A lone tryptophan sits on a strand in this patch of ribonuclease HII from Gammaproteobacteria, among leucines, isoleucines, prolines and a scattering of polar and charged side chains. The enzyme, which cuts the RNA in RNA-DNA hybrids, is our target, and the binder is a 116-residue nanobody.

Target sequence: MFMKFIQRKQYPNILLAGVDEAGRGPLAGPVVAAAVILDPAHCIHGLKDSKKLTALQRRSLFSKIRKHALAWSVASASVIEIDNINILQATFLAMQRAVAKLKISPQLILVDGNQSPKFSCESKAIIKGDDLVSAISAASIVAKVVRDRLMSMLDKRYPLYGFAQHKGYTTGKHIEALRIHGPCRIHRKHFAPVKESADFRQQQ

Starting nanobody: EVQLVESGGGLVQAGGSLRLFCAASGFTISKAHIAWLRQAPGKRREWVALILTNGTTFYADSVKDRFTISRDNAKNTVSLQMNSLKPEDTAIYFCARIPPEEGGLWGQGTQVTVSS

Backbone model:
Amino acid sequence: MFMKFIQRKQYPNILLAGVDEAGRGPLAGPVVAAAVILDPAHCIHGLKDSKKLTALQRRSLFSKIRKHALAWSVASASVIEIDNINILQATFLAMQRAVAKLKISPQLILVDGNQSPKFSCESKAIIKGDDLVSAISAASIVAKVVRDRLMSMLDKRYPLYGFAQHKGYTTGKHIEALRIHGPCRIHRKHFAPVKESADFRQQQ
Amino acid sequence: EVQLVESGGGLVQAGGSLRLFCAASGFTISKAHIAWLRQAPGKRREWVALILTNGTTFYADSVKDRFTISRDNAKNTVSLQMNSLKPEDTAIYFCARIPPEEGGLWGQGTQVTVSS
Repeated sequence: MFMKFIQRKQYPNILLAGVDEAGRGPLAGPVVAAAVILDPAHCIHGLKDSKKLTALQRRSLFSKIRKHALAWSVASASVIEIDNINILQATFLAMQRAVAKLKISPQLILVDGNQSPKFSCESKAIIKGDDLVSAISAASIVAKVVRDRLMSMLDKRYPLYGFAQHKGYTTGKHIEALRIHGPCRIHRKHFAPVKESADFRQQQ
Repeated sequence: EVQLVESGGGLVQAGGSLRLFCAASGFTISKAHIAWLRQAPGKRREWVALILTNGTTFYADSVKDRFTISRDNAKNTVSLQMNSLKPEDTAIYFCARIPPEEGGLWGQGTQVTVSS
């Protein structure tokens, strides 16, 4: 907070990107990260309290972000990558990919959470940053909307698990589907419920 | 038809100066954010300078204090004054409307070559 506040006062002309991810906790699907540089001349109202937004409100804000942000991007890390390097490192990889895809490179990066990966410019992790920093809130909305759409598309390909509804999160319906059908190709193999379902079926 | 056309590139010795121009047709340049970007051989396109509709300017760290972006509303142009040029400034320079629309709105570019 203090360093951000001082930099904005002393250097008001620094391009700042907010970064956040969606899908760190689910049992299935990729992790998605977004990066957003907001336009200081076009305030997007309603970015605060992004966690309290309805799905309709998120889609509306996503449309405004796409239209008015100076730059935005999304990137992901695959289930295979999550399995190979773990969810924390895969999340960092998705964030690095998102920032690298920005058509205007930022000079300062603010990342939601308690840890930030390395970037080519100065970066800082902001605890509860999606509530505190408008650019992080915008990134949170973009990542969530995009990941939810991906999981709905994956539901068509893997229709036995309910991905369109639970987005891969641990729900009773998801756990029951794993018990009945076993894991599919987009399940994260090393997450405990997924591994337990695969071990059970292998013994049968 | 909406277009941006770059001009003013050329060959210049290190330490020299050059001024690039970005002419808009089909829209009023003062109602758009305009960026200068550059692409050196074998490298990704990078932004250099940005001017917003309200006149606020931004510069990449590599060109800060050497380059100046400005807008001439009467001529419907944005320009880039480049001073103290270095060999690493060698690139094709593009201007673009920000945020970019589908299909990209930028010109074909103008070559700047800085000899040592």

Every structure and binding outcome here comes from computation, with nothing measured. Residues are numbered sequentially along each chain, not by an antibody scheme. Each mutant is built from, and compared with, the best design so far, called the reference.

Q: What does T56->E do in the binder's CDR2?

A: Computed binding stays about level. T56 only grazes the target's N13, whereas the longer, negative glutamate forms a salt bridge with target R8. Binder L50 and N54 also pick up contacts with target L15 and A41, respectively. The charge pair may only repay the cost of drawing both partners away from water. The reference keeps T56.

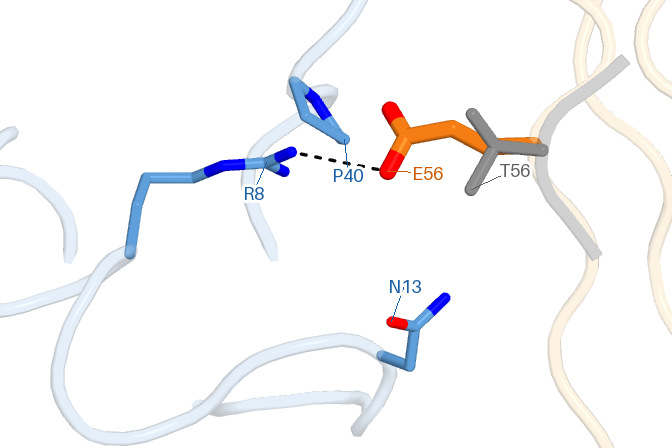
T56->E, with the old side chain in gray, the new one in orange, and target R8, N13 and P40 in blue. Only one of the repeated predictions is pictured each time, with dashes for its possible hydrogen bonds; the discussion ignores those that don't recur across predictions.

Q: How does Y59->D, further along CDR2, fare?

A: The swap is predicted to be tolerated, without a gain, and is set aside. Both residues hydrogen-bond to target Q107 through their backbone, which probably explains why such different side chains do equally well.

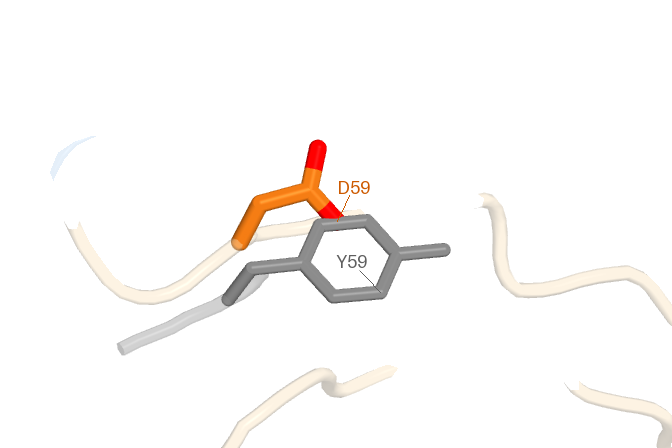
The binder's Y59->D swap in close-up.

Q: What about P100->V in CDR3?

A: Computed binding goes up, and this mutant becomes the reference. Proline hardly reaches target K103, while valine rests against it. Lysine has a long hydrocarbon stem that can suit a small, greasy neighbor. That contact plausibly outweighs the losses elsewhere: binder W47 lets go of target S105, and binder I98 leaves target I104.

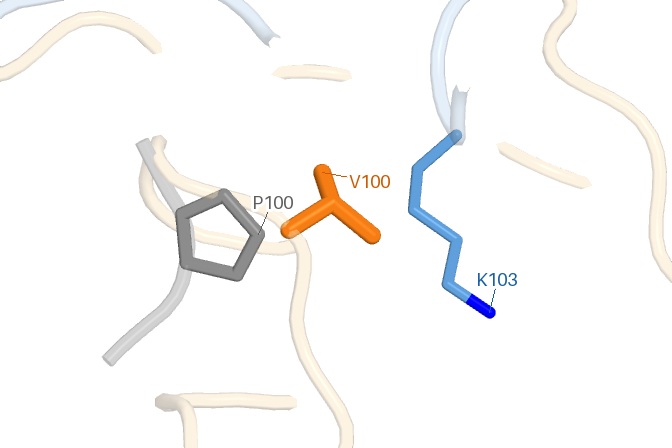
P100->V beside target K103.

Q: What comes of I98->L, also in CDR3?

A: Predicted binding is essentially unchanged, so I98 stays. Isoleucine leans on target L70 and leucine on target I104, which looks like an even trade of hydrophobic partners. The binder's framework residue W47 regains its packing and hydrogen bond with target S105, to no net benefit.

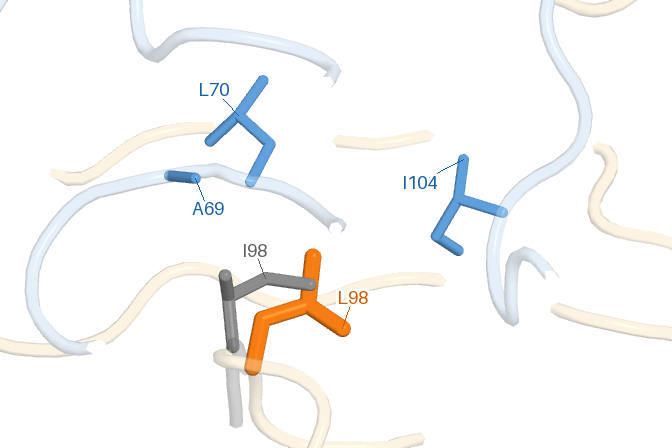
I98->L with target A69, L70 and I104.

Q: What happens with F58->Q in CDR2?

A: This mutant is expected to be a far weaker binder, and it is dropped. The phenylalanine ring lies across the target's N13, I14 and L15. With glutamine, the nanobody cannot be placed reliably, so there are no new contacts to read. A flexible, polar side chain is likely a poor substitute for a broad ring on this largely nonpolar stretch of loop.

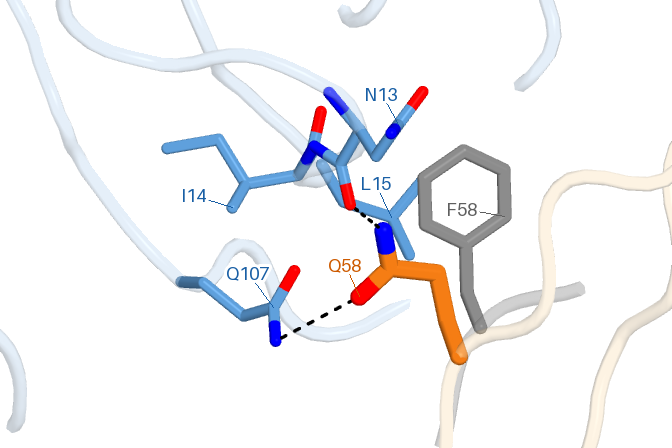
F58->Q with target N13, I14, L15 and Q107.

Q: Over in CDR1, what is the effect of H33->N?

A: It is predicted to be advantageous, and N33 joins V100 in the reference. Histidine hydrogen-bonds to target D39 and presses against both D39 and L70. Asparagine keeps the hydrogen bond and gives up the packing. Its smaller amide may fit more comfortably beside the aspartate, though the contacts alone don't explain the gain.

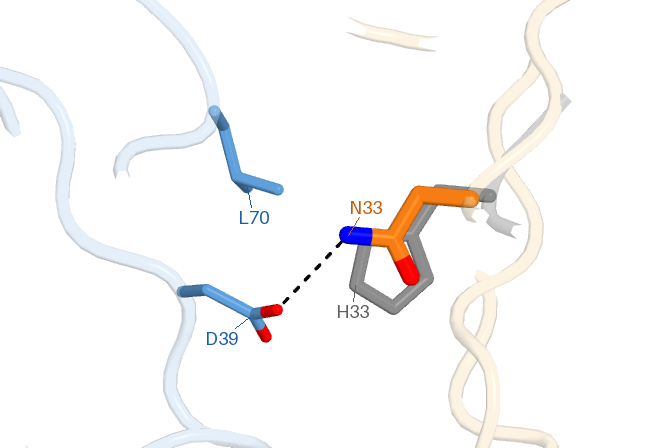
H33->N next to target D39 and L70.

Q: How does I98->L behave with N33 in place?

A: Computed binding again holds steady, and the swap is not kept. This time both isoleucine and leucine touch target L70 and I104, and binder L50 gains a contact with target L15. The two equally sized hydrophobic residues seem interchangeable here.

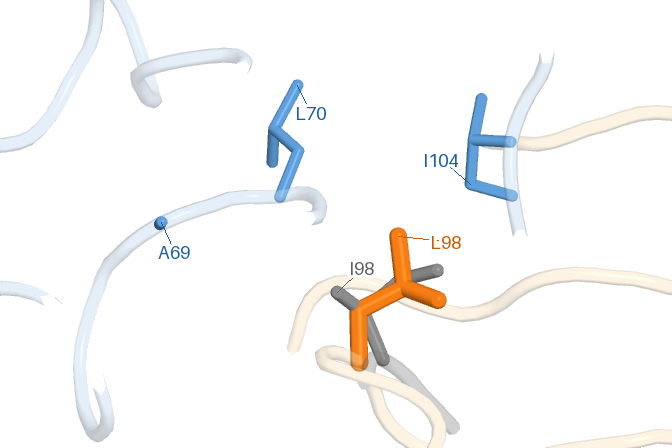
I98->L in the N33 background, with target A69, L70 and I104.

Q: What if L52->V and F58->Y in CDR2 are combined with I98->L?

A: The result is expected to be a stronger binder, and all three swaps enter the reference. The shorter V52 keeps target P40 but gives up target L70. Y58 covers target N13, I14 and L15 as phenylalanine does, and L98 retains target L70 and I104.

The new contacts appear elsewhere. Binder W47 adds a hydrogen bond to target S105, binder L50 meets target L15, and binder P99 meets target K67. The whole interface may settle more snugly, but no single swap can take the credit.

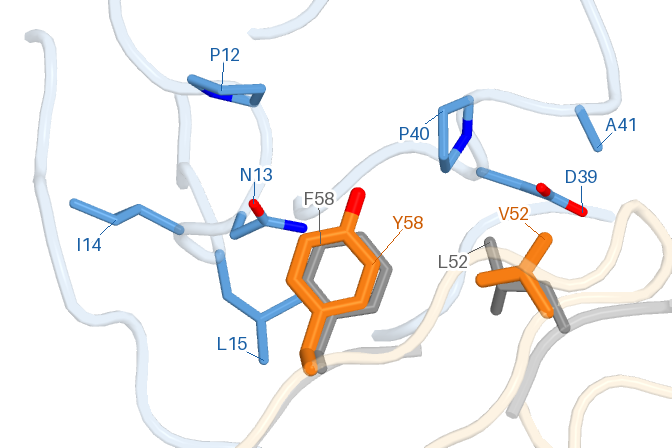
F58->Y and L52->V, with target P12 through L15 and D39 through A41.

Q: What does L50->S do in CDR2?

A: Computed binding goes down sharply, so L50 stays. Leucine sits against target L15, whereas serine merely brushes target I104. The nanobody shifts, and its W47 loses its hydrogen bonds to target S105 and its packing against target Q107. A small polar residue probably leaves a gap in the hydrophobic contact that helps seat the binder.

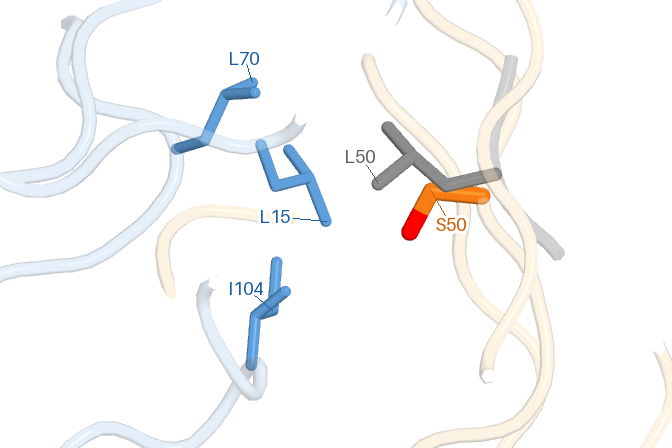
L50->S among target L15, L70 and I104.

Q: How do L50->I, Y58->F and the CDR3 swap E101->K fare together?

A: The set is predicted to be tolerated, leaving the reference as it is. I50 still meets target L15, and F58 keeps the target's N13, I14 and L15 while adding P40. E101 lies against target A71, W72 and K103, but K101 finds no lasting partner. Also gone are the salt bridge from binder E102 to target R66 and the packing of binder W47 and P99 against target S105 and K67. Either these contacts matter little or the other changes make up for them.

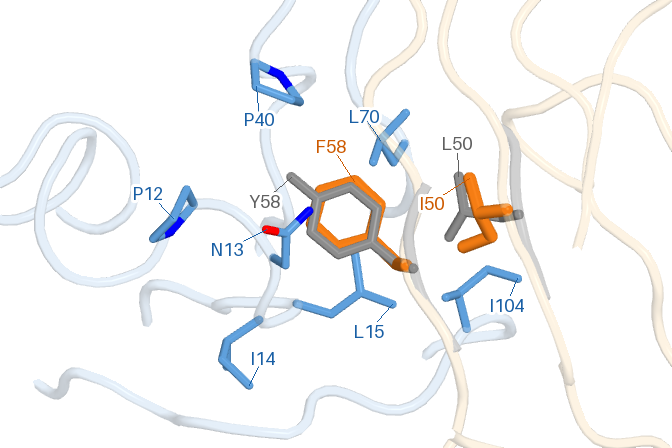
Y58->F and L50->I near target N13, I14, L15, P40 and I104.

Q: And L50->E with Y58->F and, in CDR3, P99->S?

A: This combination is predicted to be severely damaging and is discarded. In the reference, these positions touch the target's L15, its N13 to L15 stretch, and its K67, respectively. The mutant has no dependable placement. A charge facing target L15 is a reasonable suspect, given the serine result, but losing the rigid proline could also contribute.

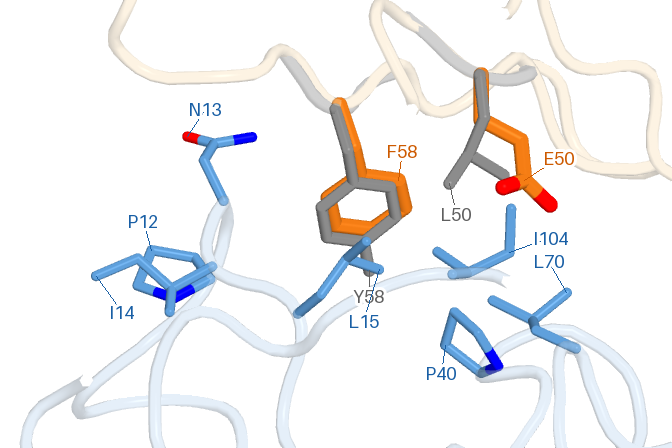
Y58->F and L50->E, overlaid on the reference's pose near target N13, I14, L15, L70 and I104.

Q: What follows from L50->P, Y58->W and Y59->W, all in CDR2?

A: Computed binding goes down, and none is kept. P50 contacts target I104 instead of L15. The larger W58 hydrogen-bonds to the backbone of target N13 and spreads over target I14, L15, P40 and L70, while W59 loses the backbone bond to target Q107. Binder W47 parts from target Q107 and the S105 backbone, and binder V52 from target P40. The wider reach at position 58 apparently fails to offset these losses, though the blame cannot be divided among the swaps.

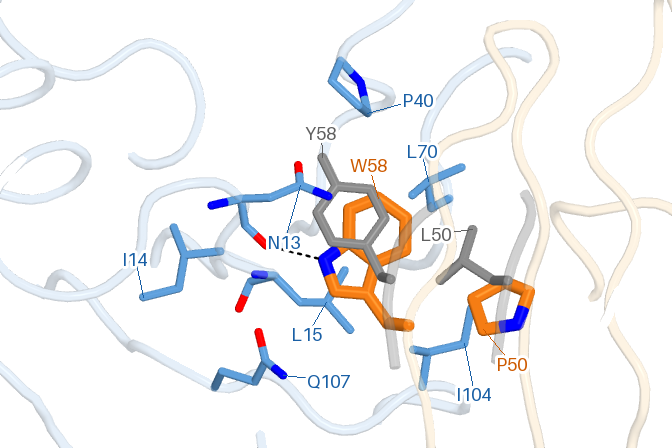
Y58->W and L50->P with target N13, I14, L15, P40, L70, I104 and Q107.

Q: What does Y58->F do by itself?

A: The mutant is expected to bind about as well as the reference, which keeps Y58. Both rings cover target N13, I14 and L15, and phenylalanine also touches target P40. Together with the glutamine result, this suggests that the ring matters and the hydroxyl is optional.

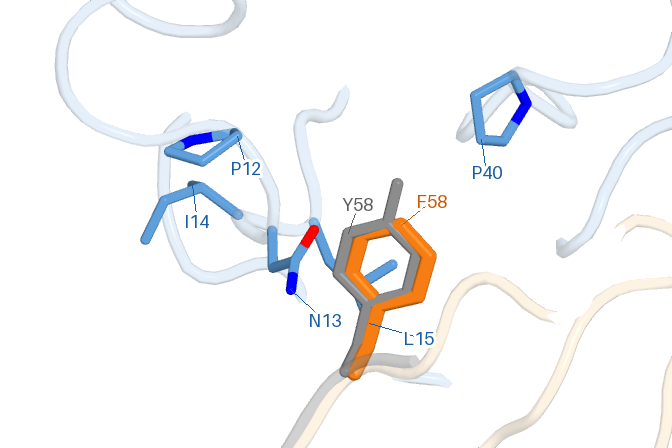
Y58->F alongside target P12 through L15 and P40.

Q: What about V52->R in CDR2, with L98->F and P99->G in CDR3?

A: Computed binding falls steeply, and the reference stands. V52 normally meets target P40, L98 meets target L70 and I104, and P99 meets target K67. No trustworthy arrangement emerges for the mutant. Arginine brings bulk and charge, phenylalanine may crowd its neighbors, and glycine may loosen the loop, so any of them could be responsible.

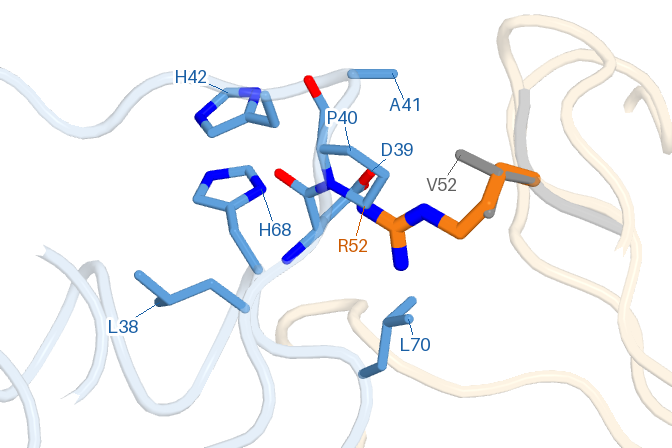
V52->R, overlaid on the reference's pose near target D39, P40, A41, H42 and L70.

Q: How does V52->I compare?

A: Predicted binding barely moves, so V52 remains. Valine touches only the target's P40, while isoleucine reaches its A41 and L70 too. Touching more of the target evidently need not improve a design.

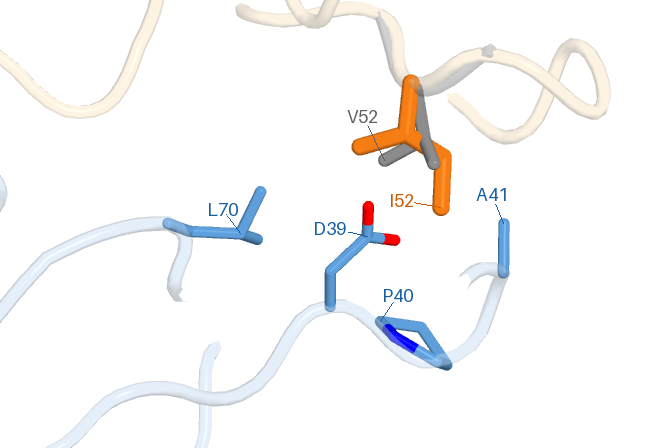
V52->I with target D39, P40, A41 and L70.

The best design overall carries H33->N, L52->V, F58->Y, I98->L and P100->V. It is expected to be a much stronger binder than the starting nanobody, and its interface is modelled with confidence.

Final nanobody: EVQLVESGGGLVQAGGSLRLFCAASGFTISKANIAWLRQAPGKRREWVALIVTNGTTYYADSVKDRFTISRDNAKNTVSLQMNSLKPEDTAIYFCARLPVEEGGLWGQGTQVTVSS

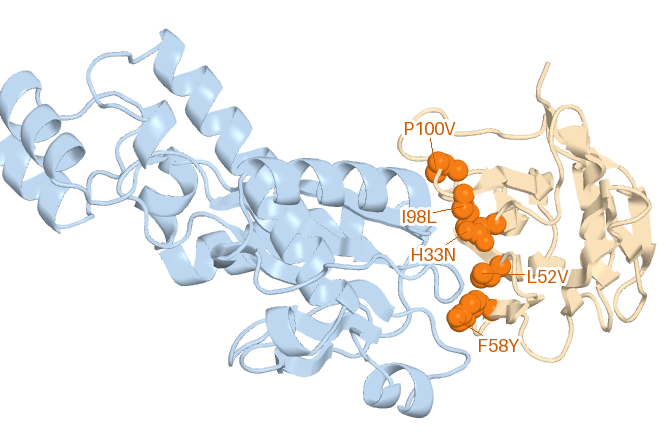
The final complex, with the target in pale blue, the binder in pale orange, and side chains that differ from the start as orange spheres.

So what does this target want? The predictions favor hydrophobic cover for its N13 to L15 loop, with phenylalanine or tyrosine at binder position 58 and leucine or isoleucine at 50. Beside them, binder W47, never swapped, spans target L15, I104, S105 and Q107. They also favor asparagine at binder position 33, facing target D39, and valine at 100, against target K103. Modest aliphatic residues suit position 52, by target P40, and position 98, by target L70 and I104. Binder positions 56 and 59 look more forgiving, as each accepts an acidic side chain.

The clearest things to avoid are polar replacements such as serine at binder position 50 or glutamine at 58. Combinations that put a charge at 50 or 52 while removing the binder's P99 are also predicted to bind far more weakly.